# Edits to a minibinder against a Pseudoxanthomonas nucleotidyltransferase family protein

The starting design was a 63-residue, three-helix minibinder that sat against a largely helical patch of a nucleotidyltransferase family protein from Pseudoxanthomas. All structures and effects on binding were computed, not measured.

Target sequence: MPTSALHAGLHDALPELARTFRDPWWIIGSAAMALAGIPDIVPQDIDVLCSRRDALRLREAWIDHVDAAYQPADDARFRSTFARFTHLPMPLEVMGGLEVMTAIGWQELDVRDDVRIDVGGHAVRIPTREDQRRILLAFGREKDLAKAARIPAASEHPHVA

Starting design: MTEEELRRHTAGLPPEERERRRQAYARQRARRRPFKPEFRRLLAAGDLGGADRVFEAFKAVPR

A model of the two together, with the target as the first chain:
């Protein structure tokens, strides 16, 4: 079975993320959509949501792998303790204490509901499909709204009782 | 980039180019060396603003 760049990136990253992080954390964005089985998603990087302190811990652990030239997008809409790393098969971005600008000001983004996904024997948490949709709508960029529209309104995965 | 990663990424280059890149990396590493323990100290002390400032200075070191 061919291994995607996403799975290769996660396989290399997950043990060290799990060792480094002490607070709850999640994969979000296009990587999470792909892991949730949303069709035709080709992630360009791995987006990690975590606490501010855990993002600082990861910066320390991976300081030699920081992409120093990278400029994070749209700091008028998003702010976080951020870093991008380039030592993996796919780039990884960490966003500690992520806040999103809303009509009522900066609001900390939370994950309200999640699931665990097995990737090569390593557990990773992603928001449920419904919570991923909520998060994308909160992000509010045209590309986020387009992604949100690709997530089915309700789970379509019947399971035997 | 670690020294081991640099060796792998430059293995196909002519010896003169590999040496130039190794020396440039060594100079950057030397300049960055004081930032790492300072970052660790500030983080351990809970001085998150100081840690952010040191991280930005670390990124600003050329090459």
């Amino acid at each position: 079975m061919p291994t995607s760049a996403l799975h290769a990136g996660l396989h290399d990253a997950l043990p060290e993320l799990a060792r480094t992080f002490r607070d709850p954390w999640w994969i979000i964005g296009s990587a999470a959509m792909a892991l949730a089985g949303i069709p035709d998603i080709v992630p360009q990087d791995i987006d990690v949501l975590c606490s501010r302190r855990d993002a600082l811990r990861l910066r320390e652990a991976w300081i030699d792998h920081v992409d120093a030239a990278y400029q994070p997008a749209d700091d008028a809409r998003f702010r976080s303790t951020f870093a991008r790393f380039t030592h993996l098969p796919m780039p990884l971005e960490v966003m500690g204490g992520l806040e999103v600008m809303t009509a009522i000001g900066w609001q900390e983004l939370d994950v309200r509901d999640d699931v665990r996904i097995d990737v090569g024997g390593h557990a990773v948490r992603i928001p449920t499909r419904e919570d991923q949709r909520r998060i994308l709508l909160a992000f509010g960029r045209e590309k986020d709204l387009a992604k949100a529209a690709r997530i089915p309104a309700a789970s379509e995965h019947p399971h035997v009782a | 980039m670690t020294e081991e990663e640099l060796r792998r990424h430059t293995a196909g280059l002519p010896p003169e180019e590999r040496e130039r890149r190794r020396q440039a990396y060594a100079r950057q590493r030397a300049r960055r060396r004081p930032f790492k323990p300072e970052f660790r100290r500030l983080l351990a002390a809970g001085d998150l603003g100081g840690a952010d400032r040191v991280f930005e200075a670390f990124k600003a070191v050329p090459r």

Binder helices 2 and 3 laid F39, L43, L48, F55 and F58 along target L56, I63, V66 and their charged neighbours. Salt bridges flanked this core, joining binder K36 to target D64, binder R40 to target E60, and binder D52 to target R52 and R59. Each step edited the incumbent, the best design up to that point.

## Step 1: F55H/K59R

F55H/K59R was predicted to bind far worse than the start. Binder F55 had packed against target R59, I63 and V66, and binder K59 against target V66 and A68. The variant could not be placed reliably. A polar histidine may suit that greasy patch poorly, though the edits were not separated.

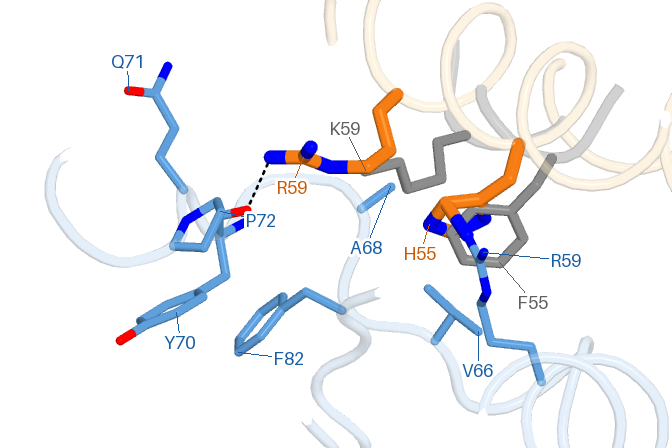
F55H/K59R near target R59, V66, A68 and Y70, with old side chains gray, new ones orange and target residues blue. Only one of the repeated predictions is pictured each time, with dashes for its possible hydrogen bonds; the text goes by what most predictions agree on, which may be fewer bonds.

## Step 2: Q28R/D52A

Predicted affinity was lower with Q28R/D52A, and the binding mode became uncertain. Binder Q28 had no steady contact, whereas D52 had paired with two target arginines. Alanine cannot form those salt bridges, which offers the likelier explanation.

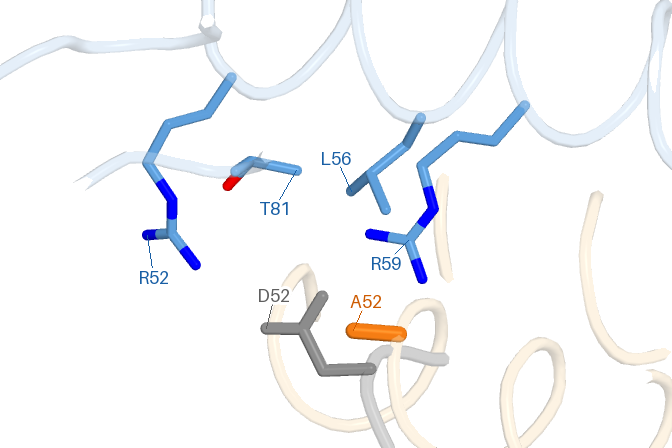
D52A beside target R52, L56, R59 and T81.

## Step 3: M1N/E5Y

The predicted effect of M1N/E5Y was negative. Binder M1 had only grazed target D64, and E5 had hydrogen-bonded to target H65. These sparse contacts do not readily explain why the variant lacked a dependable pose.

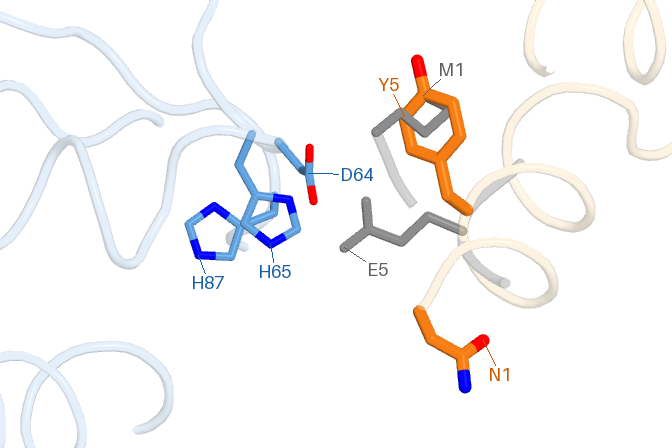
M1N/E5Y, laid onto the earlier pose, near target D64, H65 and H87.

## Step 4: M1Y/D52Y

M1Y/D52Y was expected to be a weaker binder, and its placement was unresolved. With binder M1 marginal to the interface, the cost plausibly came from putting a bulky, neutral ring where aspartate had balanced target R52 and R59.

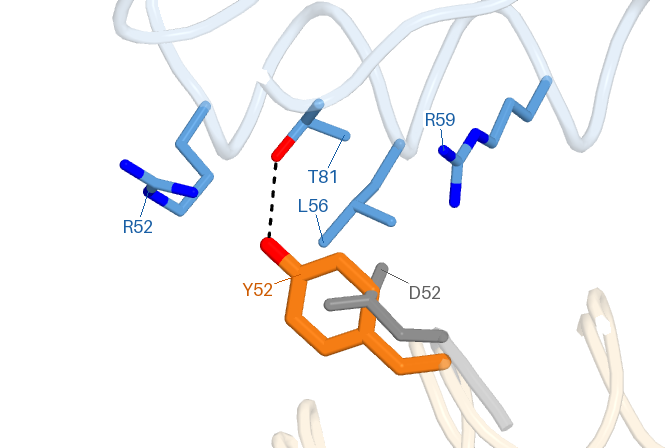
D52Y with target R52, L56, R59 and T81.

## Step 5: E5N/L43V

E5N/L43V was predicted to be harmful. Binder E5 had reached target H65, and L43 had rested on target L56 and E60. Both replacements are shorter and may have fallen out of reach, but no trustworthy pose was available to show this.

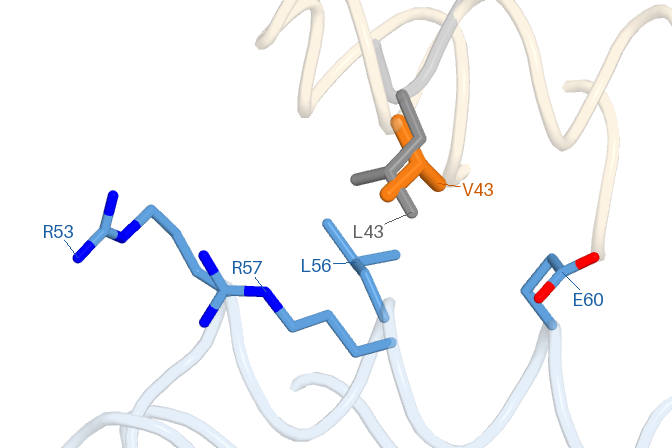
L43V facing target R53, L56, R57 and E60.

## Step 6: D52E/K59A

D52E/K59A was predicted to bind worse, again without a settled pose. Glutamate kept the charge facing target R52 and R59 but lengthened the side chain, while alanine removed the chain that had lain on target V66 and A68. Either could have contributed.

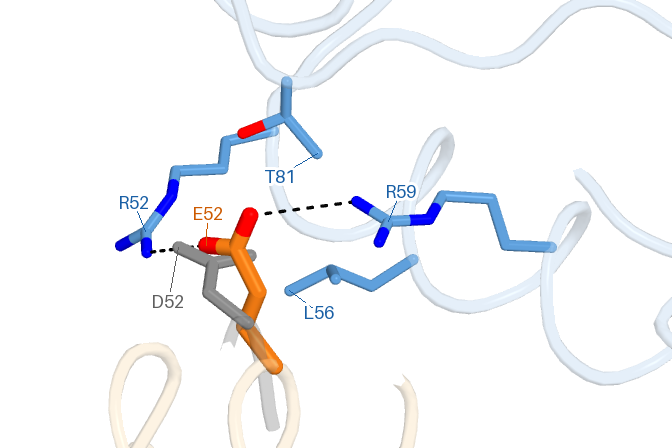
D52E next to target R52, L56, R59 and T81.

## Step 7: L43I/G49D

Predicted affinity was higher with L43I/G49D, which became the incumbent. Binder I43 kept leucine's contact with target L56 but not with E60. Where G49 had hardly met target R52, D49 formed a salt bridge. A second carboxylate at this arginine could explain the gain, although neither edit was tried alone.

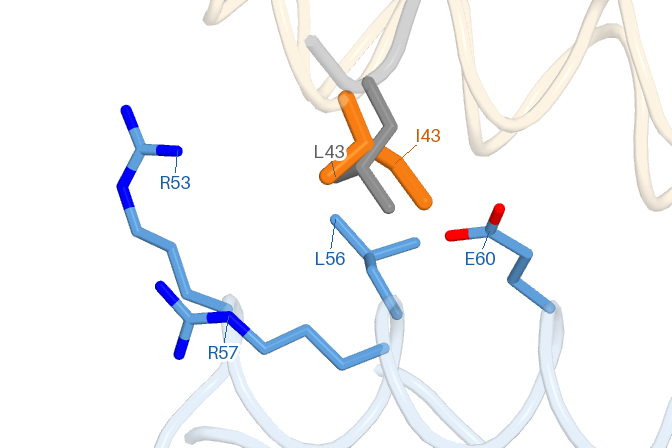
L43I facing target R53, L56, R57 and E60.

## Step 8: R40K/L48Y

R40K/L48Y was expected to be a much weaker binder than the new incumbent. Binder K40 still touched target E60 but lost arginine's salt bridge. Y48 kept leucine's contacts with target R53 and L56 but not R52, and binder F55 left target A83. Lysine's shorter reach and tyrosine's bulk may both have loosened the fit.

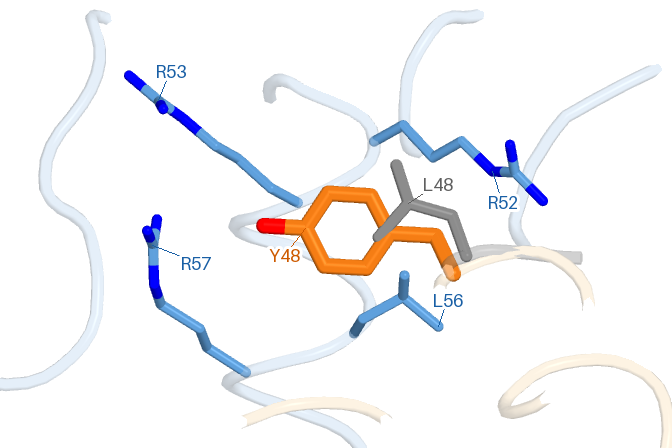
L48Y among target R52, R53, L56 and R57.

## Step 9: M1N/K36H

M1N/K36H had a negative predicted effect. Binder position 1 made no steady contact before or after. K36 had touched target I63 and paired with D64, whereas H36 hydrogen-bonded to target E60. Binder R32 took over the bridge to target D64, but D52 lost its bridge to target R52, and binder F39 and F55 shed some packing. Those losses may have outweighed the gains.

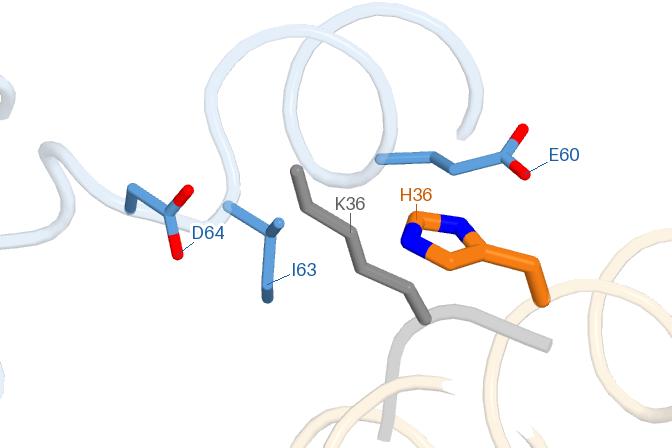
K36H near target E60, I63 and D64.

## Step 10: R32H/R40Y

With R32H/R40Y, the design was predicted to bind worse. Binder R32 had skimmed target A68, while H32 packed against target I63. Y40 met target E60 with a hydrogen bond in place of a salt bridge. The pose shifted and binder K36 also lost its bridge to target D64, suggesting that reduced charge pairing was costly.

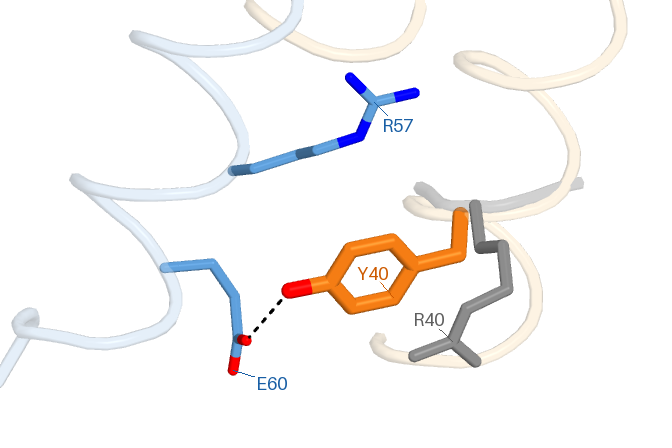
R40Y beside target R57 and E60, with the old binder laid onto the new pose.

## Step 11: F55Y

F55Y was predicted to be very harmful. Binder F55 had nestled among target R59, I63, V66 and A83, and one added hydroxyl left no credible pose. This pocket probably has little room or hydrogen-bonding support for a polar group, consistent with the histidine variant in step 1.

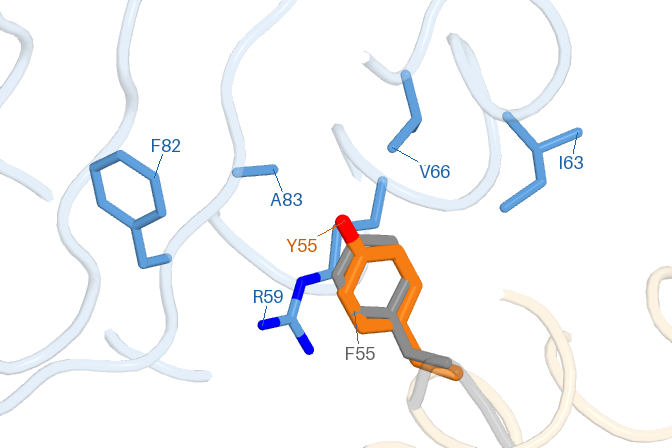
F55Y among target R59, I63, V66, F82 and A83.

## Step 12: D52E

Predicted affinity was far lower with D52E alone, and the binder could not be positioned with confidence. Because the charge was unchanged, the bridges to target R52 and R59 appeared to depend on aspartate's shorter geometry.

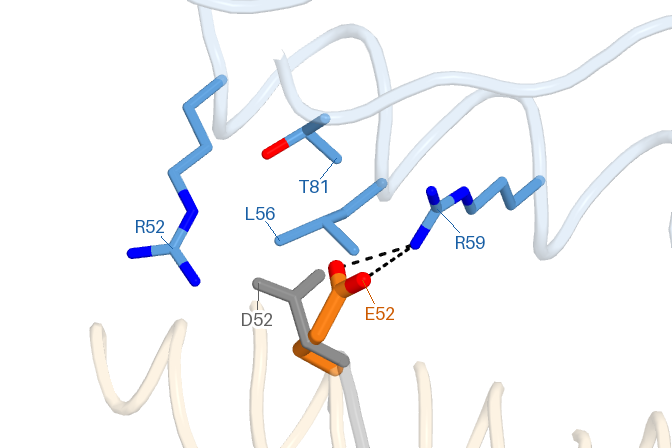
D52E beside target R52, L56, R59 and T81.

## Step 13: D52Y

On its own, D52Y had a strongly negative predicted effect and gave no reliable complex. Tyrosine removed the charge paired with target R52 and R59 and added bulk. Together with the alanine and glutamate variants, this suggested that both size and charge mattered.

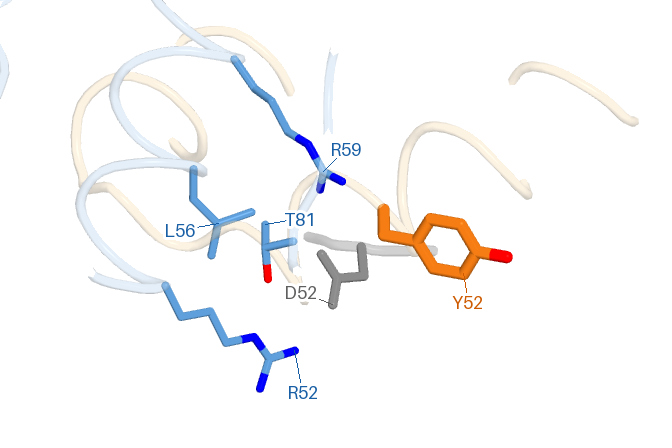
D52Y, laid onto the earlier pose, with target R52, L56, R59 and T81.

## Step 14: R40G/F55Y

R40G/F55Y was predicted to bind far worse, with its pose undetermined. Glycine removed the side chain that had bridged to target E60 and tends to destabilize helices. However, F55Y alone had already caused a large drop, so glycine's share was unknown.

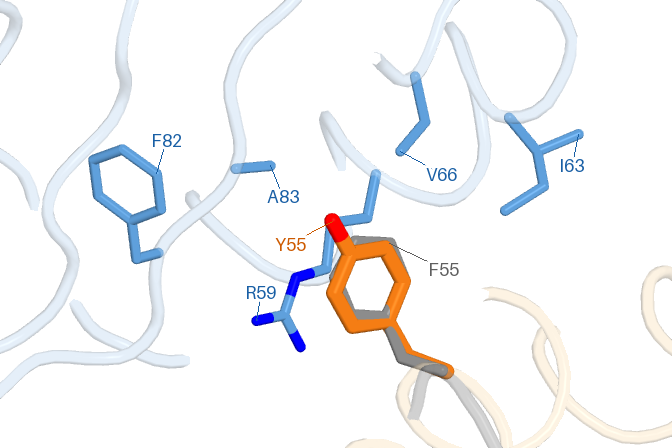
F55Y near target R59, I63, V66, F82 and A83.

## Step 15: F39A/R40Y

F39A/R40Y was expected to be a much weaker binder. Binder F39 had covered target L56, R59 and E60, and R40 had paired with that same glutamate. Removing a core ring and its neighbouring charge together may explain why no convincing pose remained.

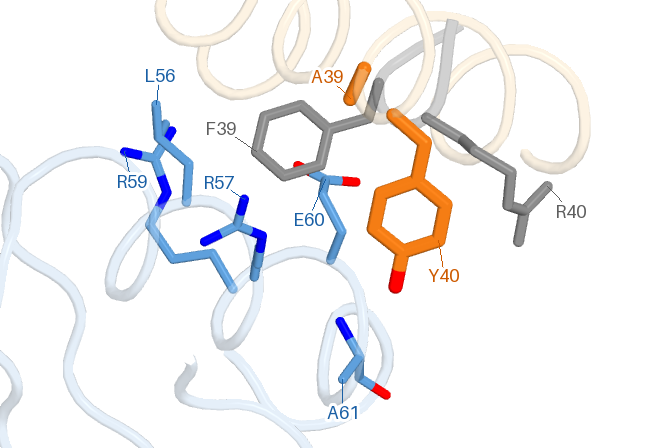
F39A/R40Y opposite target L56, R57, R59, E60 and A61.

## Step 16: R32W

R32W was predicted to be helpful and joined L43I/G49D in the incumbent. Arginine had only brushed target A68, whereas tryptophan lay against target I63. The pose shifted, bringing binder M1, H9 and Y25 onto target H65, H87 and D64, respectively. Binder K36 lost target I63 and D64, and F39 lost target R59. Histidine had also reached target I63 in step 10, so the different outcome may reflect the larger ring, the retention of binder R40, or both.

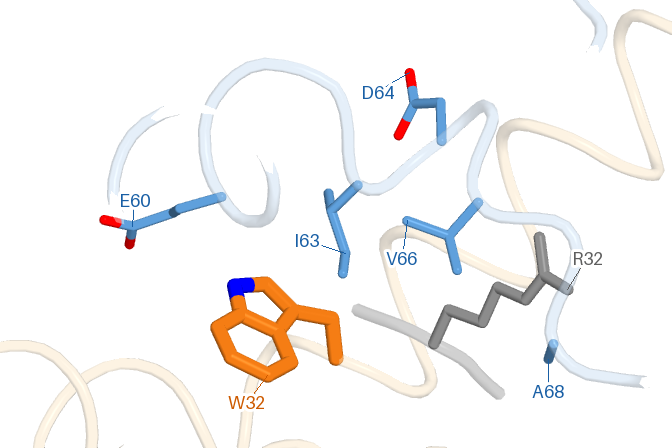
R32W with target E60, I63, D64, V66 and A68.

## Step 17: L48V

L48V was predicted to be harmless, but offered no clear gain and was not kept. Valine touched target R52 and L56 as leucine had, suggesting that a smaller aliphatic side chain sufficed.

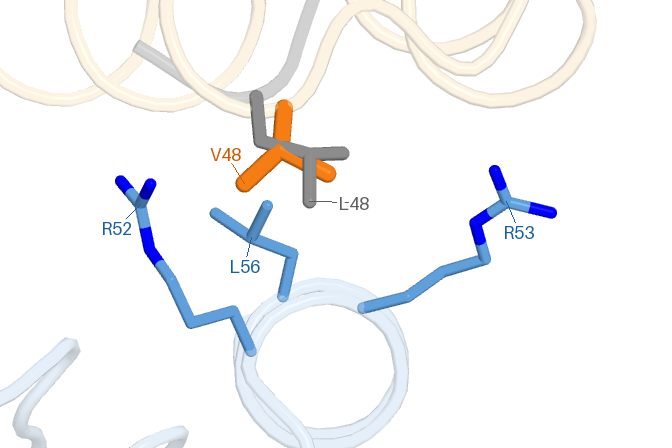
L48V beside target R52, R53 and L56.

## Step 18: R29Q/R63F

R29Q/R63F lowered predicted affinity. Binder Q29 replaced arginine's salt bridge to target D64 with a hydrogen bond, while F63 settled on target A68, which R63 had scarcely reached. Binder M1 gained target D64, but Y25 lost target H65 and Q28 lost its hydrogen bond to the target V66 backbone. The new packing apparently did not make up for these losses.

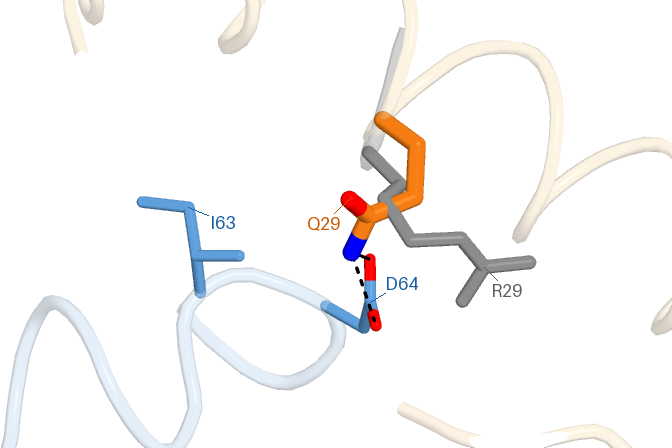
R29Q near target I63 and D64.

## Step 19: Y25W/R63L

Y25W/R63L was predicted to bind better and was kept. Binder W25 retained tyrosine's packing against target D64 and H65 and added a hydrogen bond to the latter. L63 gave up faint contacts with target A68 and A69, and binder D52 gained packing against target T81. The new hydrogen bond is a plausible cause, but the edits were not isolated.

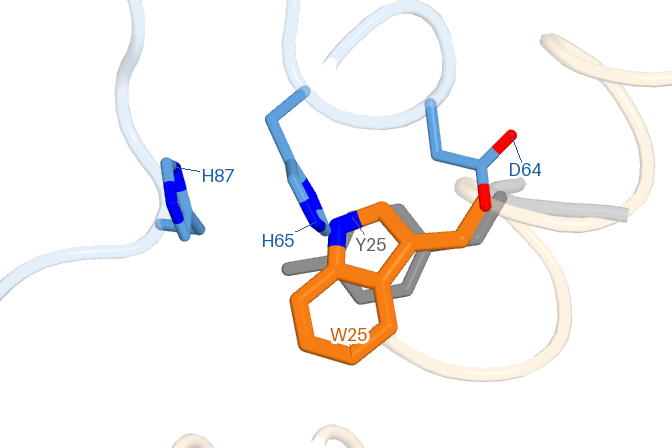
Y25W beside target D64, H65 and H87.

## The design with Y25W/R32W/L43I/G49D/R63L

The best design overall carried these five edits and was predicted to bind far better than the start, with a confidently modelled interface.

Final design: MTEEELRRHTAGLPPEERERRRQAWARQRARWRPFKPEFRRLIAAGDLDGADRVFEAFKAVPL

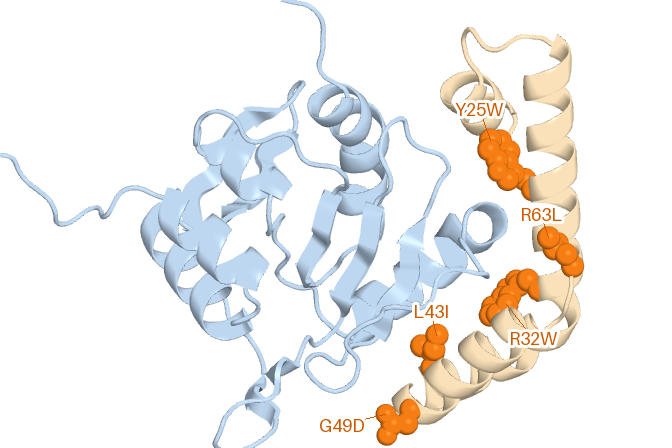
The whole final complex, with the target pale blue, the binder pale orange and side chains that differ from the start as orange spheres.

## What the predictions favored

The predictions favored a nonpolar core over target L56, I63 and V66, built from binder F39, F55 and F58 with aliphatic residues at 43 and 48. Complementary charges surrounded it: aspartates at binder 49 and 52 for target R52, the latter also serving R59, and arginines at binder 40 and 29 for target E60 and D64. Tryptophans at binder 32 and 25 extended the interface across target I63 to H65.

The clearest things to avoid were a hydroxyl on the binder's F55 ring and a longer or bulkier residue in place of D52. Paired edits also argued, less directly, against trimming binder F39, placing tyrosine at 48, or replacing the arginines at 29 and 40.